# Side-chain edits in a minibinder against a plant 14-3-3 protein

The target was a 14-3-3 domain-containing protein from the Pentapetalae group of flowering plants, possibly a single domain of it. The site was a mostly helical surface with adjoining loops, mixing hydrophobic and charged side chains.

Target sequence: MATSSPREDNVYLAKLAEQAERYEEMVKFMETVVSAVPSSDELSVEERNLLSVAYKNVIGARRATSPSSVSTGPRSRLSCPRFAPES

Starting binder, 91 residues in three helices: SESEEEEELAAEMARLMALADRKILRYLRTLFDFDDGKISAEEARRRARKILRWLIRYYKRAARNSSDDPEAKAEYEEDLEDAQEQLAELQ

All structures and binding outcomes here were computed, and none was measured. Each variant was built on and compared with the incumbent, the best design up to that point. Residues belong to the binder unless identified as the target's.

## Asp21Val and Glu85Ser

These edits appeared inconsequential for predicted binding. In helix 1, Val21 gave up aspartate's salt bridge to target Arg48, kept target Leu43 and Leu51, and reached target Val34. In helix 3, Ser85 lost the bridge to target Arg63. Added hydrophobic contact may have offset the lost charge pairs. The starting design remained the incumbent.

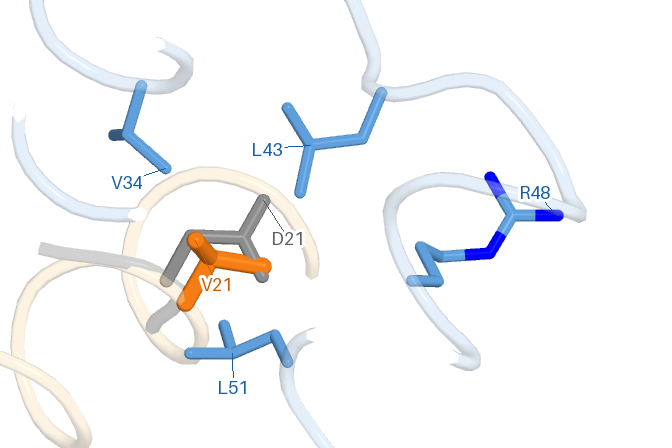
Asp21Val beside target Val34, Leu43, Arg48 and Leu51, with the old side chain gray, the new one orange and target residues blue. Here and below, any dashes link polar atoms that lie close in one sampled model; a bond that most other predictions lack is treated as absent in the text.

## Asp21Arg and Arg45Leu

This pair left the binder's modelled hold far looser and was discarded. Arg21 faced target Arg48 with a positive charge, probably turning attraction into repulsion. In helix 2, Leu45 lost arginine's contacts with target Phe83 and Pro85, including a backbone hydrogen bond. The binder moved, and Thr30, Leu31 and Phe34 also left target Phe83.

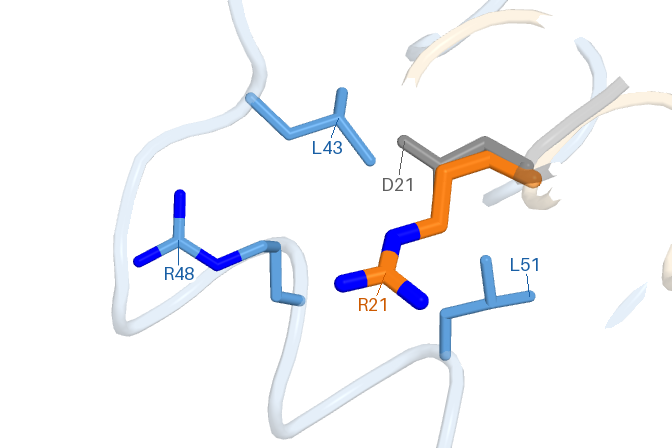
Asp21Arg with target Leu43, Arg48 and Leu51.

## Leu31Val and Phe34Ile

Owing to these helix 1 edits, the predicted complex weakened, and neither was kept. The shorter Val31 no longer reached target Arg62, while Ile34 retained target Phe83 and added target Arg82. Asp35 switched its salt bridge from target Arg62 to Arg82, which Glu89 released. Smaller, beta-branched side chains may have fitted this patch less well.

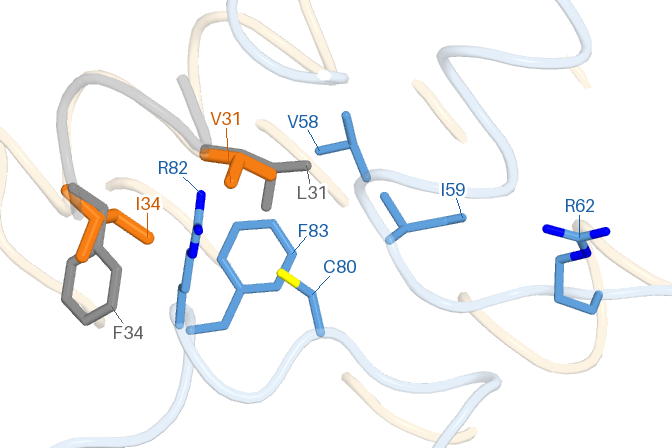
Leu31Val and Phe34Ile near target Arg62, Arg82 and Phe83.

## Asp21Glu, Leu25Gly, Ala41Glu and Glu89Asp

There was reason to expect much weaker binding from this set, which was dropped. The variant could not be placed reliably, so its contacts were unknown. Leu25 had rested against target Glu31, Val34 and Leu51. Glycine removes that bulk and destabilizes helices, making it a plausible but unproven cause.

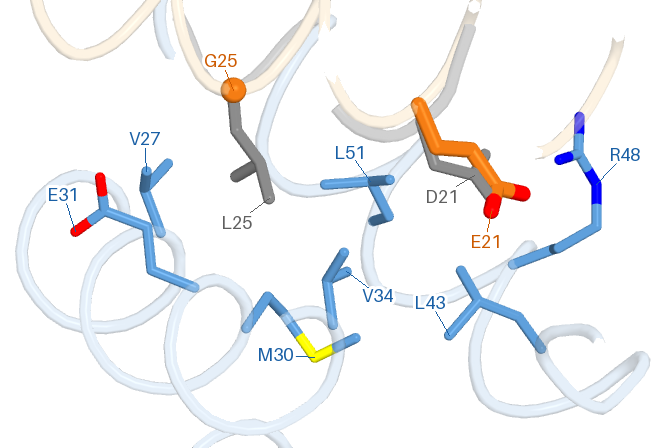
Asp21Glu and Leu25Gly, overlaid on the earlier pose, near target Glu31, Val34, Arg48 and Leu51.

## Leu25Asn and Tyr27Trp

These edits appeared highly detrimental to predicted binding and were rejected. No dependable binding geometry emerged. Polar asparagine probably suited the hydrophobic surroundings of Leu25 poorly, and tryptophan may have been too large where Tyr27 had met target Tyr55 and Ile59.

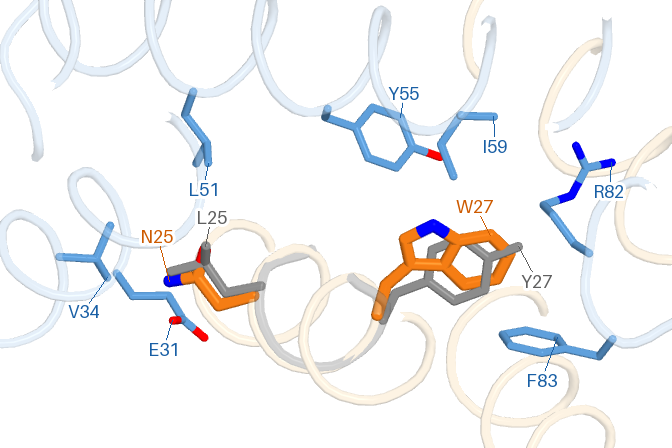
Leu25Asn and Tyr27Trp, overlaid on the earlier pose, near target Val34, Leu51, Tyr55 and Ile59.

## Ala14Arg and Asp21Glu

This pair tightened the computed hold and became the incumbent. In helix 1, Ala14 had only grazed target Glu42, whereas the long, positive Arg14 lay against it and formed a salt bridge. Glu21 lost aspartate's bridge to target Arg48 but nestled among target Leu43, Arg48 and Leu51. Either edit could have supplied the gain.

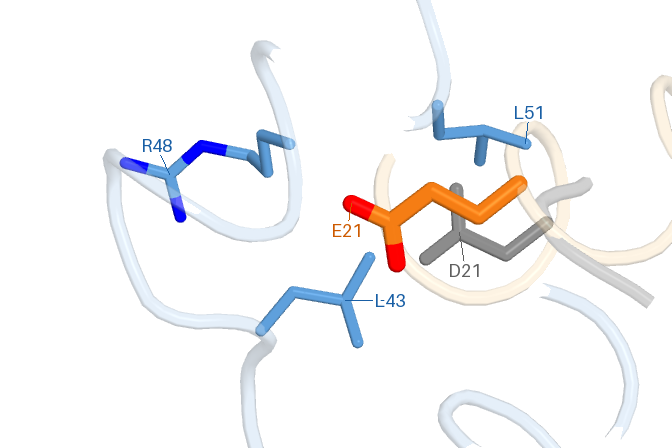
Asp21Glu among target Leu43, Arg48 and Leu51.

## Ala41Leu and Asp79Glu

With these edits the modelled complex weakened, so the incumbent stood. Leu41 in helix 2 lost alanine's marginal contact with target Phe83, and Glu79 in helix 3 preserved the bridge to target Lys56. The binder shifted, and Glu21 gained a bridge to target Arg48. These contacts did not explain the decline.

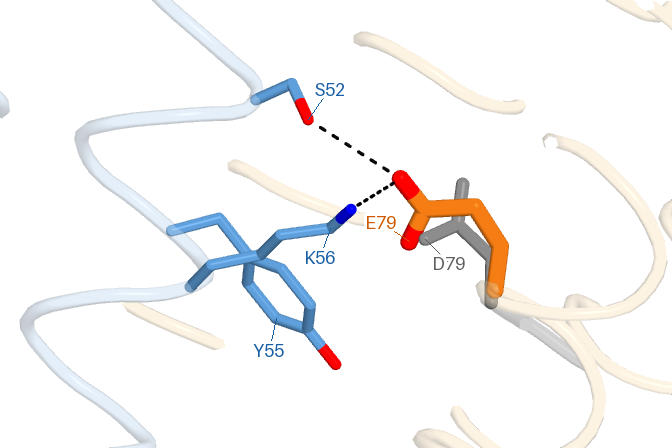
Asp79Glu near target Ser52, Tyr55 and Lys56.

## Glu21Val and Phe34Tyr

Weaker binding was expected from this variant, which was set aside. Val21 again favored target Val34 over Arg48, and Tyr34 added a hydrogen bond to the backbone of target Ala84. As the binder repositioned, Arg22 lost its hydrogen bond to the backbone of target Val37, and Glu78 its bridge to target Lys56. Those losses may have outweighed the gains.

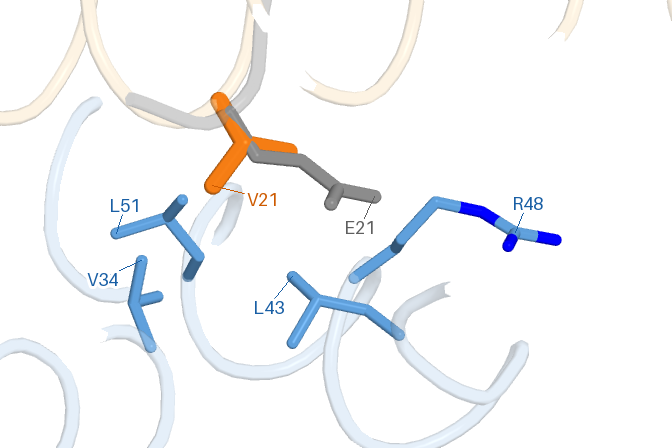
Glu21Val with target Val34, Leu43, Arg48 and Leu51.

## Leu31Phe and Asp35Tyr

These edits appeared severely detrimental to predicted binding and were not retained. The model found no trustworthy arrangement. Leu31 had touched target Arg62, and Asp35 had paired with it despite the nearby negative charge of target Glu24. Aromatic rings on successive helical turns may have crowded this charged area.

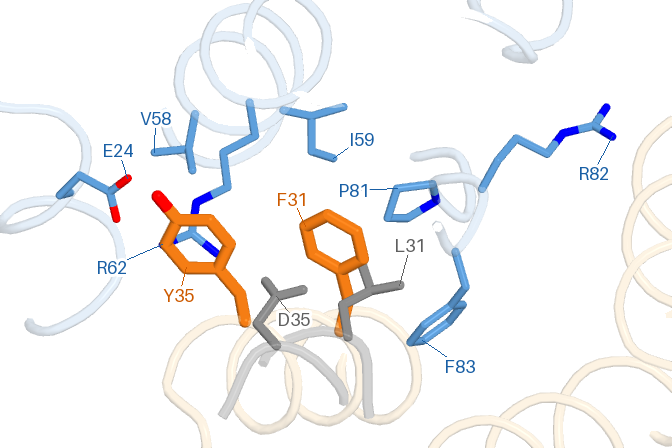
Leu31Phe and Asp35Tyr near target Glu24, Val58 and Arg62.

## Arg14Leu and Tyr27Trp

This pair left the predicted hold much looser, with no reliable placement, and was discarded. Leucine could not reproduce the bridge from Arg14 to target Glu42, and tryptophan enlarged the ring beside target Tyr55. Both variants carrying Trp27 thus fared very poorly, although neither isolated it.

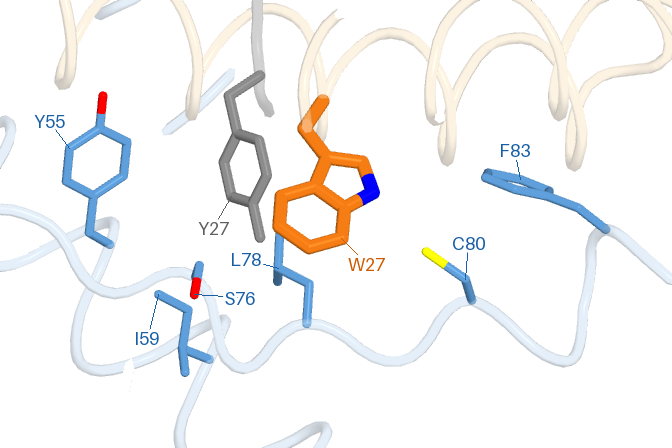
Tyr27Trp near target Tyr55, Ile59 and Phe83.

## Arg22Tyr, Phe32Arg, Arg45Asp and Glu78Asn

Owing to this set, the computed complex weakened, and the incumbent remained. Phe32 had covered target Glu24, Val27, Val58 and Arg62, but Arg32 turned toward target Lys28 and bridged target Glu31. Tyr22 lost target Val34 and Val37, Asp45 only brushed target Cys80 and Phe83, and Asn78 lost target Lys56. The new charge pair apparently could not compensate.

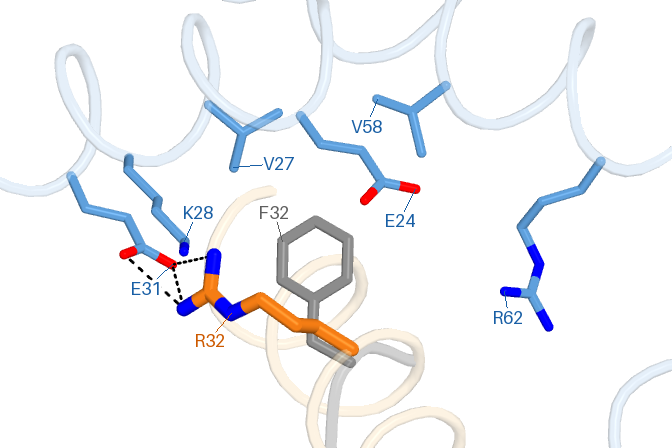
Phe32Arg among target Glu24, Val27, Lys28, Glu31, Val58 and Arg62.

## Ala41Arg and Gln86Glu

There was reason to expect stronger binding from these edits, and both were carried forward. With the binder reseated, Glu86 in helix 3 stayed against target Ile59 and exchanged a hydrogen bond to target Tyr55 for a salt bridge to target Arg63. Arg41 made no lasting contact. An added acid facing a basic surface was the likelier explanation, though it was not tested alone.

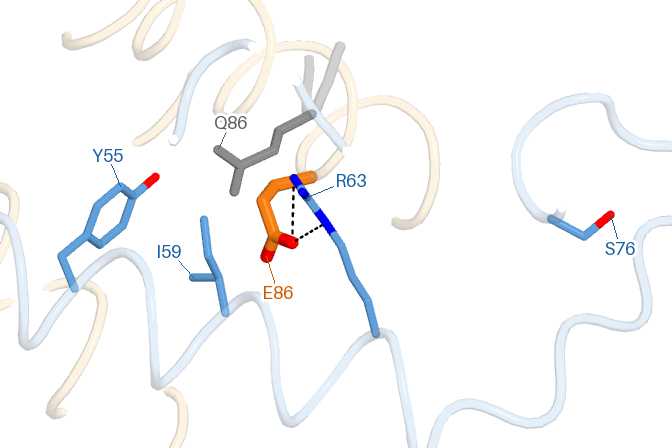
Gln86Glu near target Tyr55, Ile59 and Arg63.

## Glu85Tyr and Glu86Arg

This pair appeared detrimental to modelled binding and was dropped. Both glutamates had bridged target Arg63. Tyr85 instead touched target Arg77 and hydrogen-bonded to its backbone, while Arg86 brought a positive charge near target Arg63. The binder moved, and Glu78 and Asp79 released target Lys56. Poorer charge matching along helix 3 probably contributed.

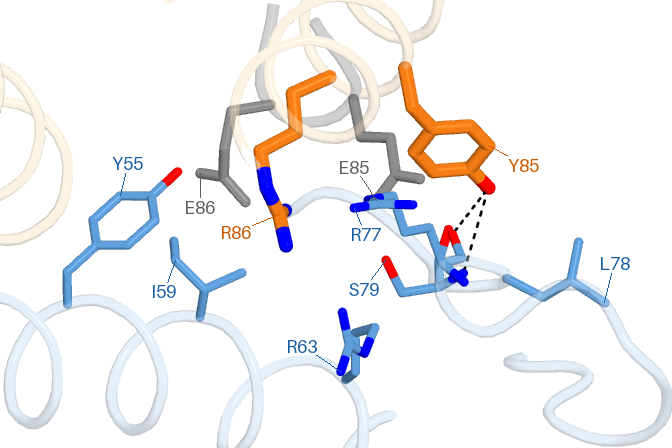
Glu85Tyr and Glu86Arg near target Ile59, Arg63 and Arg77.

## Glu21Ile, Asp35Trp, Glu85Tyr and Glu89Tyr

These edits loosened the predicted hold and were rejected. Ile21 traded target Arg48 for Val34, and Trp35 lost the bridge to target Arg62 without finding a partner. In the altered pose, Tyr85 lay against target Arg63 with no charge pairing, and position 89, previously free, met target Arg62. Uncharged bulk seemed a poor substitute for acids near these arginines.

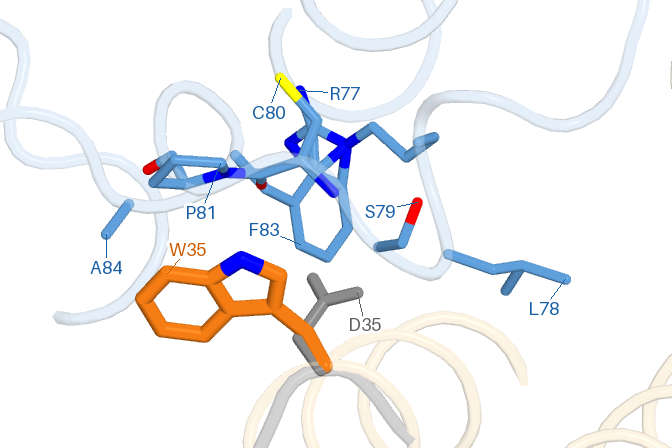
Asp35Trp, with the old binder overlaid on the new pose, near target Cys80, Pro81 and Phe83.

## Met17Arg and Glu89Asp

With these edits the complex was predicted to hold about as before, and the incumbent stayed. In helix 1, Arg17 kept methionine's contact with target Arg48 and bridged target Glu42, although it brought positive charges together. Asp89 only skimmed target Ser69 and Val70, and the binder shifted, costing Glu85 its bridge to target Arg63. Gains and losses may have cancelled.

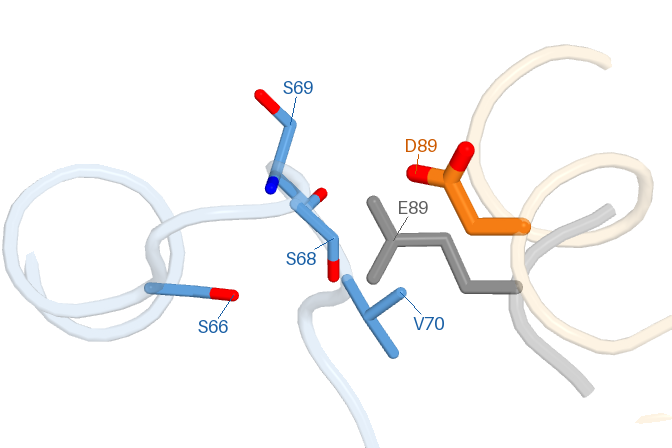
Glu89Asp near target Ser66, Ser68, Ser69 and Val70.

## Met17Arg, Asp35Lys, Arg49Ser and Glu89Asp

This set was expected to strengthen binding and became the incumbent. Arg17 behaved as before, and Asp89 now bridged target Arg82. Lys35 gave up target Arg62 but replaced a likely repulsion from target Glu24 with a salt bridge. Position 49 in helix 2 had no stable contact before or after. Since Met17Arg and Glu89Asp had been neutral together, the charge reversal at 35 was the most plausible source of the gain, though Arg49Ser could not be excluded.

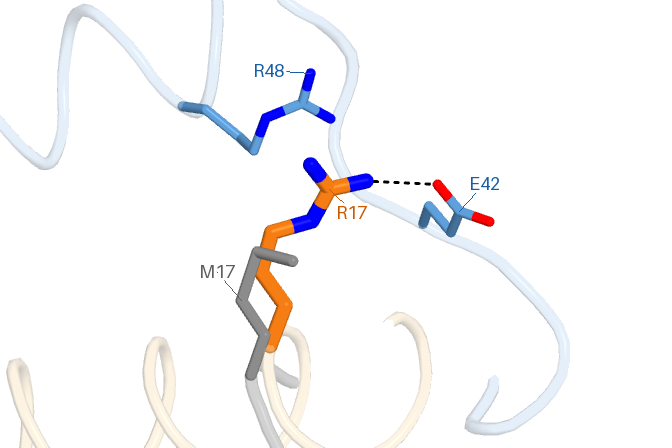
Met17Arg beside target Glu42 and Arg48.

## Best design

The last variant was the best overall, with a confidently modelled interface and far better predicted binding than the start. It carried Ala14Arg, Met17Arg, Asp21Glu, Asp35Lys, Ala41Arg, Arg49Ser, Gln86Glu and Glu89Asp.

Final sequence: SESEEEEELAAEMRRLRALAERKILRYLRTLFDFKDGKISREEARRRASKILRWLIRYYKRAARNSSDDPEAKAEYEEDLEDAQEELADLQ

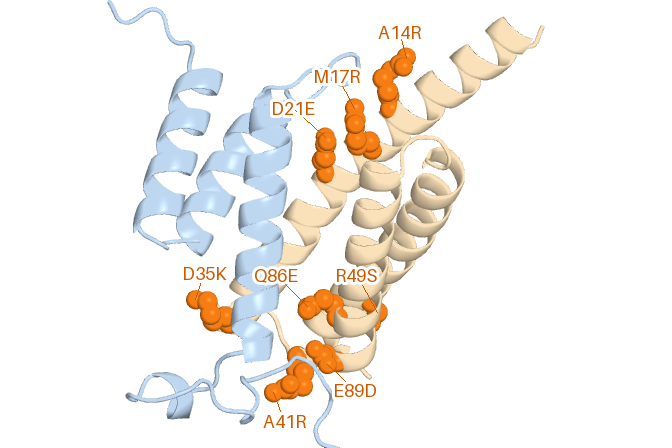
The final complex, with the target pale blue, the binder pale orange and side chains differing from the start as orange spheres.

## What the predictions favored

The predictions favored a hydrophobic face on helix 1, formed by Ile24, Leu25, Tyr27, Leu28, Leu31 and Phe32, centered on target Val27, Val34, Leu51, Tyr55 and Val58. Around it, they favored matched charges: Arg14 and Arg17 toward target Glu42, Arg29 toward target Glu31, and Lys35 toward target Glu24. Glu21 fitted beside target Arg48, and Arg22 reached the backbone of target Val37. On helix 3, acids at 78, 79, 82, 85, 86 and 89 suited target Lys56, Arg62, Arg63 and Arg82.

Because edits always came in groups, the cautions were inferences. The predictions disfavored glycine or asparagine at 25, tryptophan at 27, valine or phenylalanine at 31, arginine at 32, aromatic rings at 35 or 85, and arginine at 21 or 86, where it faced the target's own arginines.